# Mutating a minibinder against a DUF306 domain

The target was a DUF306 domain-containing protein from Arenimonas sp. SCN 70-307: MEPEAAESADGNAGAGAADAPAWQGVTWQIIEAGGAAVPEGSPASIEFNIEGQVTGNSGCNRFTGGYVAEGDGLTFQPIAGTRMMCPPEAMAVETAVFAVLQGQARVSVDADGRLVVEGAGGTLVAVPAN

The starting design was an 84-residue minibinder: QSFREEFREEALSGKYDEYLSELAAADSATAIRMLREKAENLGDAFVVVYRDSNGNRVAALYPDVYNEELDGYPYALMEVQLND

Here is the predicted structure of the unmutated complex.
Amino acid sequence: MEPEAAESADGNAGAGAADAPAWQGVTWQIIEAGGAAVPEGSPASIEFNIEGQVTGNSGCNRFTGGYVAEGDGLTFQPIAGTRMMCPPEAMAVETAVFAVLQGQARVSVDADGRLVVEGAGGTLVAVPAN
Amino acid sequence: QSFREEFREEALSGKYDEYLSELAAADSATAIRMLREKAENLGDAFVVVYRDSNGNRVAALYPDVYNEELDGYPYALMEVQLND
Repeated sequence: MEPEAAESADGNAGAGAADAPAWQGVTWQIIEAGGAAVPEGSPASIEFNIEGQVTGNSGCNRFTGGYVAEGDGLTFQPIAGTRMMCPPEAMAVETAVFAVLQGQARVSVDADGRLVVEGAGGTLVAVPAN
Repeated sequence: QSFREEFREEALSGKYDEYLSELAAADSATAIRMLREKAENLGDAFVVVYRDSNGNRVAALYPDVYNEELDGYPYALMEVQLND
């Protein structure tokens, strides 16, 4: 009988998980986008999954797109989403979130455990969702 | 009124997330075809291709369903940035 510990990073997708960045696989609650605070009750959220998809809620709508990561660099691929209409404040959050999720960006988790995504269209800051 | 509420509930539950992922990964012709097929399944719906304010080509699915709450036709249900 092989040791049960053999399933650690040895021989399947677990190798990717062993090297996974701290921001990957975590559901993040967005608290700031484009330099403006996101209201506390907002559904705005984002996750970067191991399959290379970025998905979440823009503050109003669901979105999904591709991303490629190299180190702390992200390249966002085209995004698809729902297009519900929400009050103007939520629509402003959505615009700011989508502005960050275009082109190239840098991603990190800061000393307070916050996700920071810095793109040409602005910066997104998030905390782990409850 | 009921249609908008049902769509909102379905969207927020993540029902469309996999479909949206497929749309985002597709080339432009495939994405437009996928949306047109969804429009046919809905019945009274149509697809618009346009350029957004950032210059990106976008395909959007509009239902041809009058929305009593908005006193008009709803805005798009879904959209995808096209891979040109």

The site centered on the target loop from P78 to M85, with Q53, R62 and T64 on nearby strands. The binder's third strand paired with this loop through backbone hydrogen bonds, while its first two helices packed against it. All structures and effects described here were computed, and none was measured. Each design was made from, and compared with, the best so far, called the incumbent.

## 1. D17->I + L23->E

In the binder's second helix, D17 formed a salt bridge with target R62, and L23 packed against target A80. The mutant was predicted to bind far worse. It could not be placed reliably on the target. Removing a charge pair and putting a carboxylate at a nonpolar contact could each have been costly.

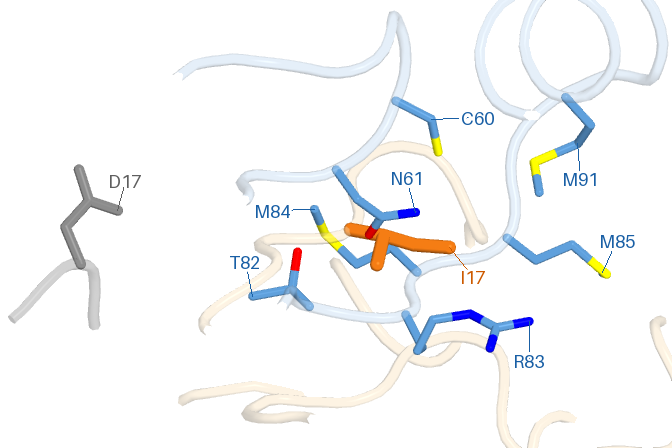
D17->I, overlaid on the starting pose, with the old side chain gray, the new one orange, and target residues including C60, N61 and T82 to M85 blue. In every panel, a dashed line is a polar contact in that particular model; a bond that most other predictions lack is treated as absent in the text.

## 2. L20->M + N83->K

Binder L20, in the second helix, lay on target A80 and G81, while N83, near the binder's C terminus, touched target P78. The predicted effect was negative. M20 additionally reached target R62 and T82, and K83 still met P78. These contacts did not explain the decline, but showed that touching more residues need not help.

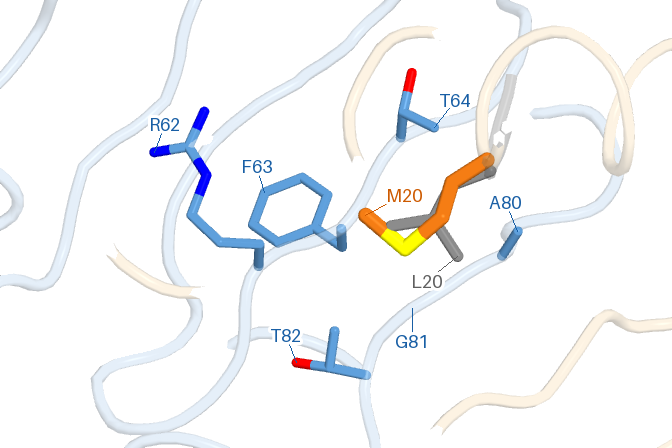
L20->M beside target R62, T64 and A80 to T82.

## 3. R4->M + L20->F

R4, in the binder's first helix, only grazed target M85, and L20 rested on target A80 and G81. The pair was predicted to be strongly beneficial and became the incumbent.

M4 made no lasting contact, whereas F20 covered target A80, G81 and T82. Binder L12 shifted from target M84 to N61 and R62, binder A11 left M84, and binder Q81 gained packing on target I79. Alanine and glycine leave the backbone exposed, so a broad, rigid ring plausibly suited this surface, although a contribution from M4 could not be excluded.

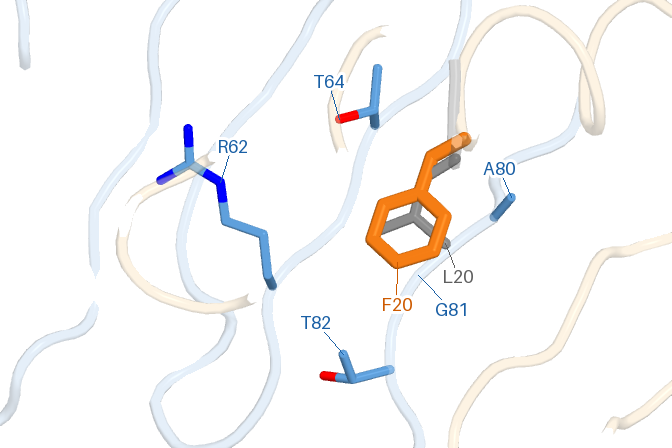
L20->F beside target R62, T64 and A80 to T82.

## 4. F7->L

F7, in the binder's first helix, packed against target T82. Leucine here was predicted to be deleterious. L7 kept no consistent contact with the target, probably because it lacked the ring's reach.

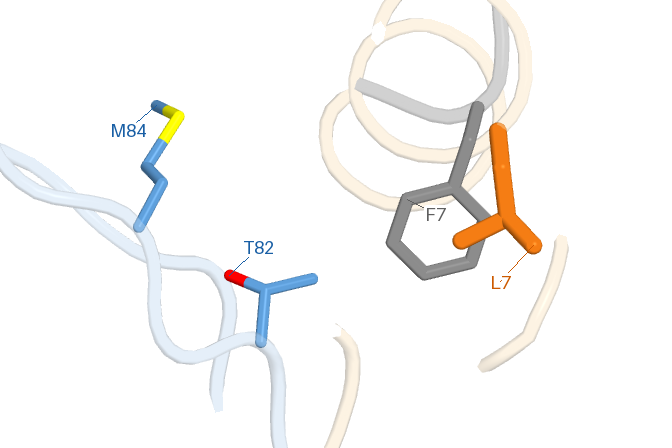
F7->L near target T82 and M84.

## 5. A76->L

A76, in the loop before the binder's third strand, touched target R83. This design was predicted to bind worse. L76 still met R83, but binder Q81 lost its packing on target I79. The added bulk may have nudged the paired strand out of position.

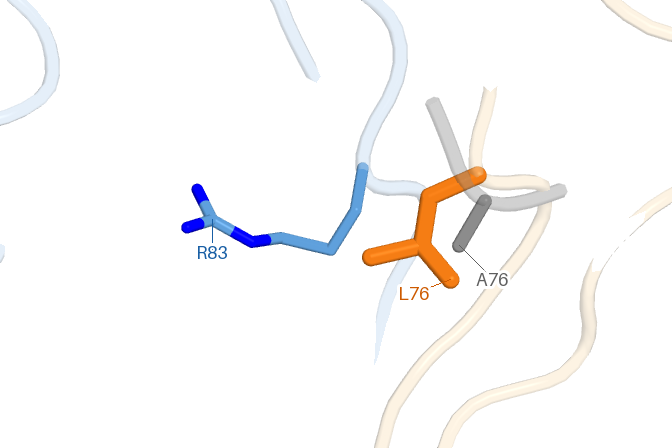
A76->L next to target R83.

## 6. F20->V

The binder's F20 ring spanned target A80, G81 and T82. Valine was predicted to be severely damaging, and no dependable bound arrangement emerged. This single mutation showed the importance of position 20. Valine was probably too short to cover the loop, and its beta branching is also unfavorable in helices.

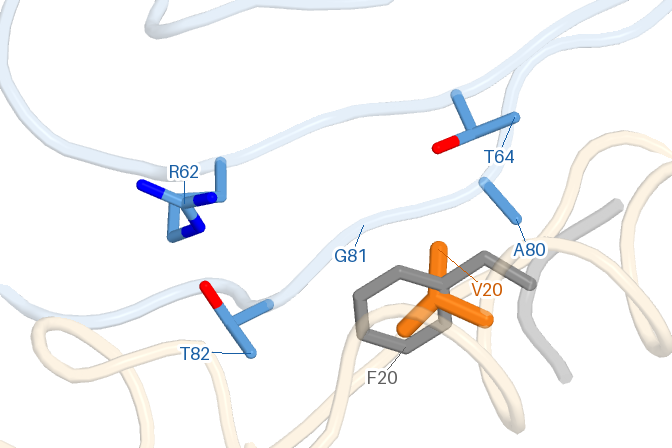
F20->V with target R62, T64 and A80 to T82.

## 7. A24->R

A24, in the binder's second helix, packed against target I79. The predicted effect was strongly negative. R24 lay on target G65 instead, and binder Q81 lost both its packing on I79 and its side-chain hydrogen bond to that residue's backbone. A long, charged side chain apparently crowded this corner of the interface.

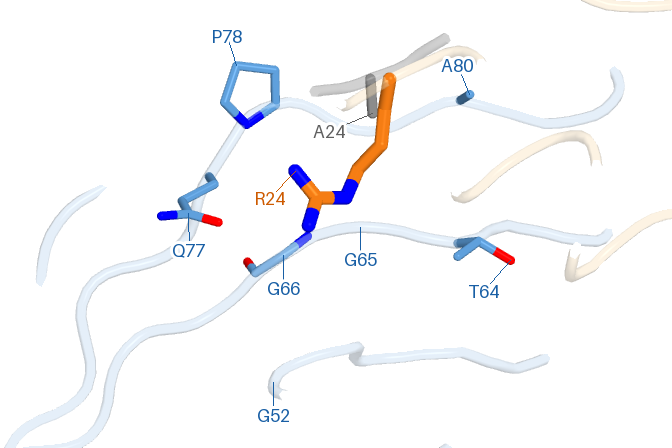
A24->R among target T64, G65, G66, P78 and A80.

## 8. A24->K + Q81->S

Binder A24 and Q81 both touched target I79. Q81, in the third strand, also packed on target P78 and hydrogen-bonded to the I79 backbone through its main chain and side chain. The double mutant was predicted to bind much worse, and its placement was uncertain. Lysine may have crowded the site as arginine seemed to, while serine was probably too short to replace glutamine.

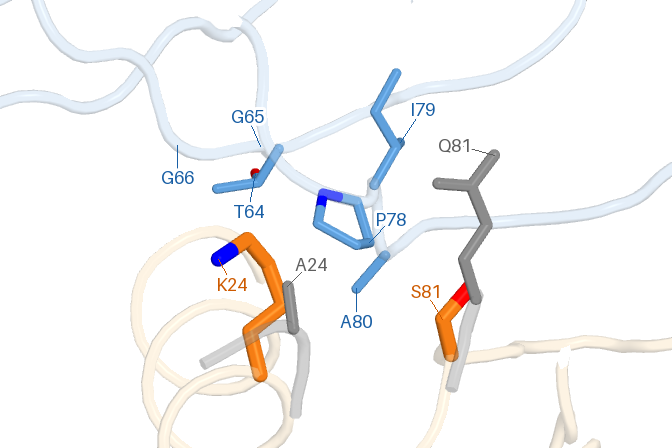
A24->K + Q81->S near target T64 to G66 and P78 to A80.

## 9. F20->L + Q81->R

Binder F20 covered target A80 to T82, and binder Q81 engaged target P78 and I79. Together the mutations were predicted to be highly deleterious.

L20 touched target R62, A80 and G81 but not T82. R81 kept the main-chain pairing and the P78 contact, but lost the packing and side-chain bond to I79. Binder A24 also left I79, and binder L12 left target N61 and R62. Both the ring and the amide may have been missed.

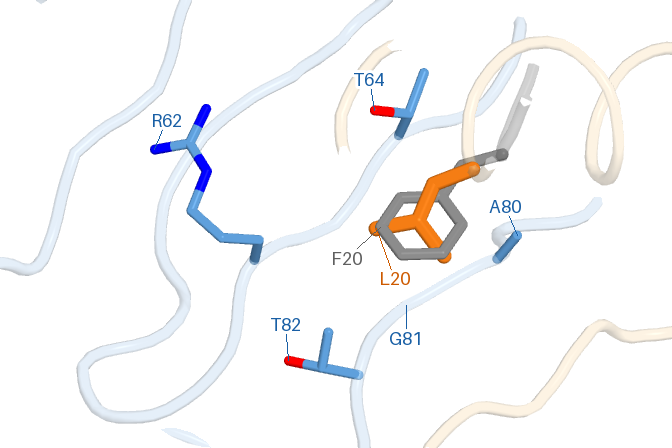
F20->L facing target R62, T64 and A80 to T82.

## 10. E79->A

E79, in the binder's third strand, paired with the backbone of target G81, and both packed against and formed a salt bridge with target R83. Alanine was predicted to be advantageous, and this design became the incumbent, retaining M4 and F20.

A79 kept the backbone bond and the packing, while D52, in the binder's first strand, took over the salt bridge. Binder R8 gained a hydrogen bond to the backbone of target C60, and the backbone of binder L12 gained one to target R62, although binder F7 left target T82. Trimming the glutamate seemingly let R83 find another partner and the binder settle more favorably.

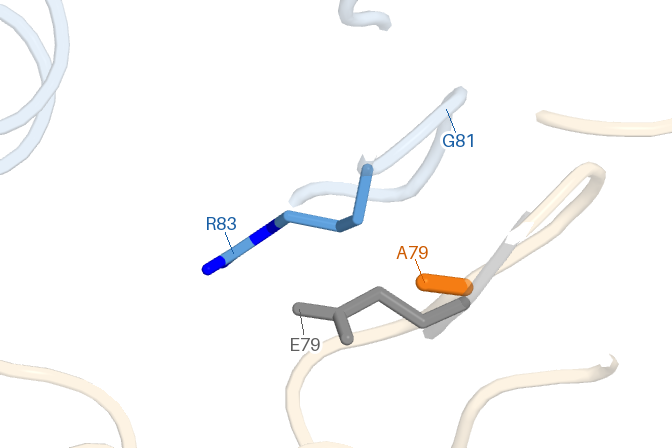
E79->A beside target G81 and R83.

## 11. A11->G + F20->L

A11, in the binder's first helix, brushed target R62 and T82, while F20 now packed on target A80 and G81. The predicted effect was large and negative.

The replacements touched the same residues, but binder R8 lost its bond to target C60, and binder L12 lost its bond to R62 and its packing on target N61. Glycine may have loosened the helix, or leucine may have supported this pose less well than the ring.

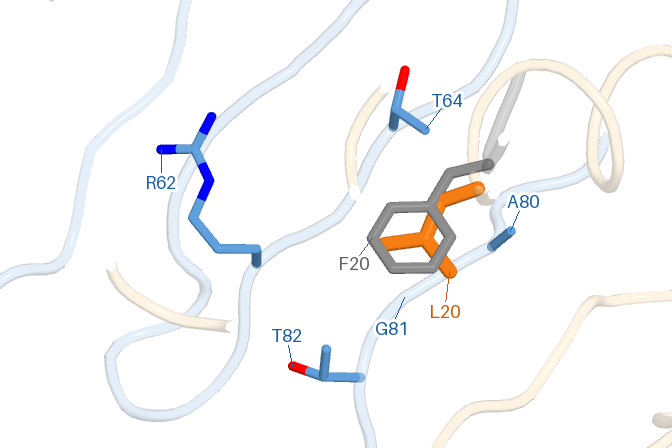
F20->L alongside target R62, T64 and A80 to T82.

## 12. P74->G

P74, in a binder loop, packed on target M85 and shared a backbone hydrogen bond with it. Glycine was predicted to be damaging. G74 scarcely reached M85, and the bond from binder L12 to target R62 and the bridge from binder D52 to target R83 both disappeared. Proline probably supplied rigidity as well as a nonpolar surface for the methionine.

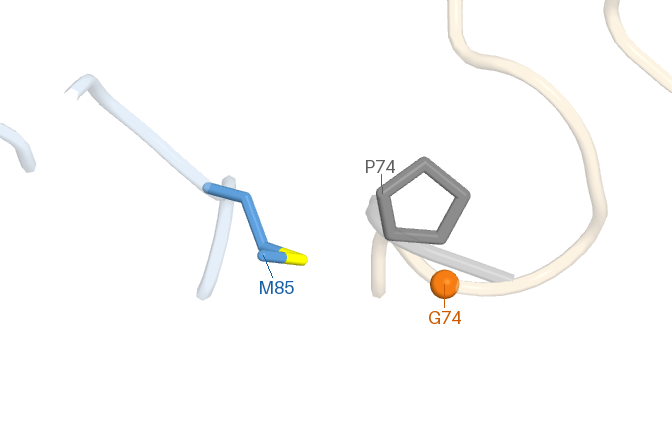
P74->G next to target M85.

## 13. G14->I + A79->L

G14, in the loop between the binder's first two helices, lay at the fringe of target R62. Binder A79 paired with target G81 and packed on target R83. The mutant was predicted to bind far worse.

Both positions kept their contacts, but the hydrogen bonds from binder R8 and L12 were lost, and L12 moved from R62 toward target M84. Isoleucine may have strained a turn that needed glycine, or leucine may have crowded R83.

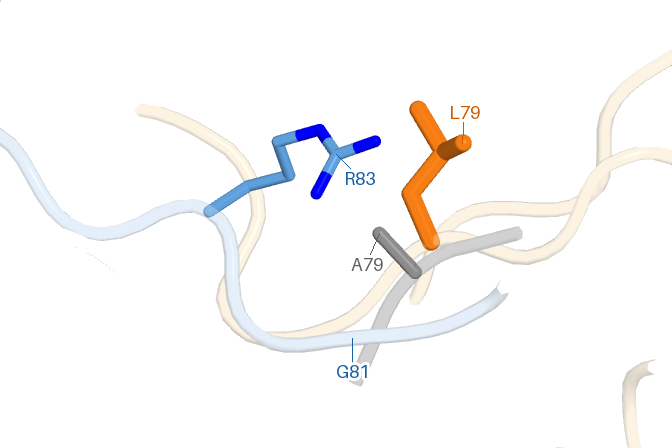
A79->L beside target G81 and R83.

## 14. M4->F + D17->E

Binder M4 lightly touched target M84, while binder D17 bridged to target R62 and hydrogen-bonded to target T64. The combination was predicted to be strongly deleterious.

F4 found no stable contact. E17 kept the aspartate's interactions, yet binder R8 and L12 lost their hydrogen bonds to target C60 and R62. The extra methylene may have shifted the binder, though F4 could also have been responsible.

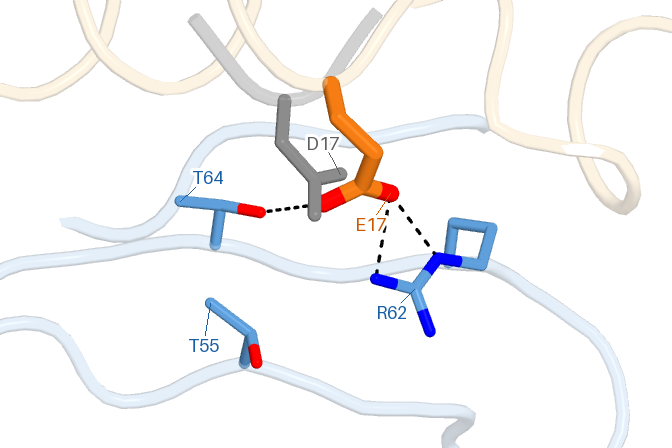
D17->E with target T55, R62 and T64.

## 15. D52->E + Q81->N

Binder D52 formed the salt bridge with target R83, and binder Q81 packed on target P78 and I79 while bonding to the I79 backbone. The predicted effect was negative.

E52 preserved the bridge, but N81 retained only the main-chain pairing. The hydrogen bonds from binder R8, L12 and D17 were also lost. The shorter amide probably could not reach as glutamine had, although its effect was not separated from that of E52.

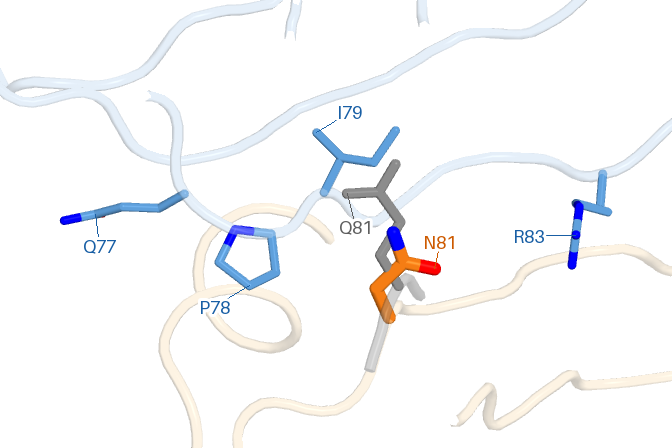
Q81->N near target Q77, P78, I79 and R83.

## 16. D17->E + A24->I

Binder D17 engaged target R62 and T64, while binder A24 sat just within reach of target T64, G65 and P78 to A80. This design was predicted to bind much worse.

E17 kept its polar partners, and I24 packed on target T64, G65, I79 and A80. However, binder R8 and L12 again lost their hydrogen bonds. The larger side chains may have made local contacts at the expense of the first helix's fit.

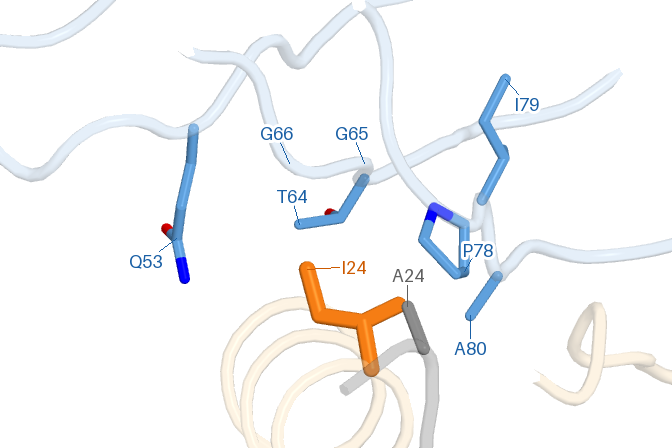
A24->I among target T64 to G66 and P78 to A80.

## The resulting binder

The best binder was design 10, which carried R4->M + L20->F + E79->A: QSFMEEFREEALSGKYDEYFSELAAADSATAIRMLREKAENLGDAFVVVYRDSNGNRVAALYPDVYNEELDGYPYALMAVQLND

It was predicted to bind far better than the starting design, with a confidently modelled interface. Its contacts also included hydrogen bonds from binder S53 and N54 to target T95 and from binder N56 to target Q102, none of which was probed by mutation.

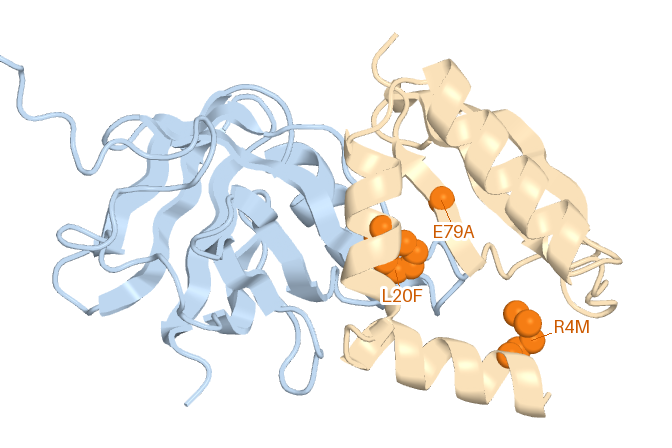
The whole final complex, with the target pale blue, the binder pale orange, and side chains that differ from the start as orange spheres.

## What the predictions favored

The interface rested on backbone pairing of binder positions 74, 76, 79 and 81 with target M85, R83, G81 and I79. Along this edge, the predictions favored a rigid proline at 74, small alanines at 76 and 79, and a glutamine at 81 long enough to pack on the target and bond to its backbone. Target R83 was better served by binder D52 than by a glutamate at 79.

In the binder's helices, they favored phenylalanine at 20 over target A80 and G81, phenylalanine over leucine at 7, and alanine at 24. Aspartate at 17 suited target R62 and T64, although it was only ever changed alongside another residue. The hydrogen bonds from binder R8 and L12 to target C60 and R62 accompanied the best predicted binding.

The changes to avoid were a small side chain at 20, glycine at 74 and added bulk at 24 or 76. Larger residues at 17 or 79 and replacements for Q81 were also disfavored, on the weaker evidence of paired mutations.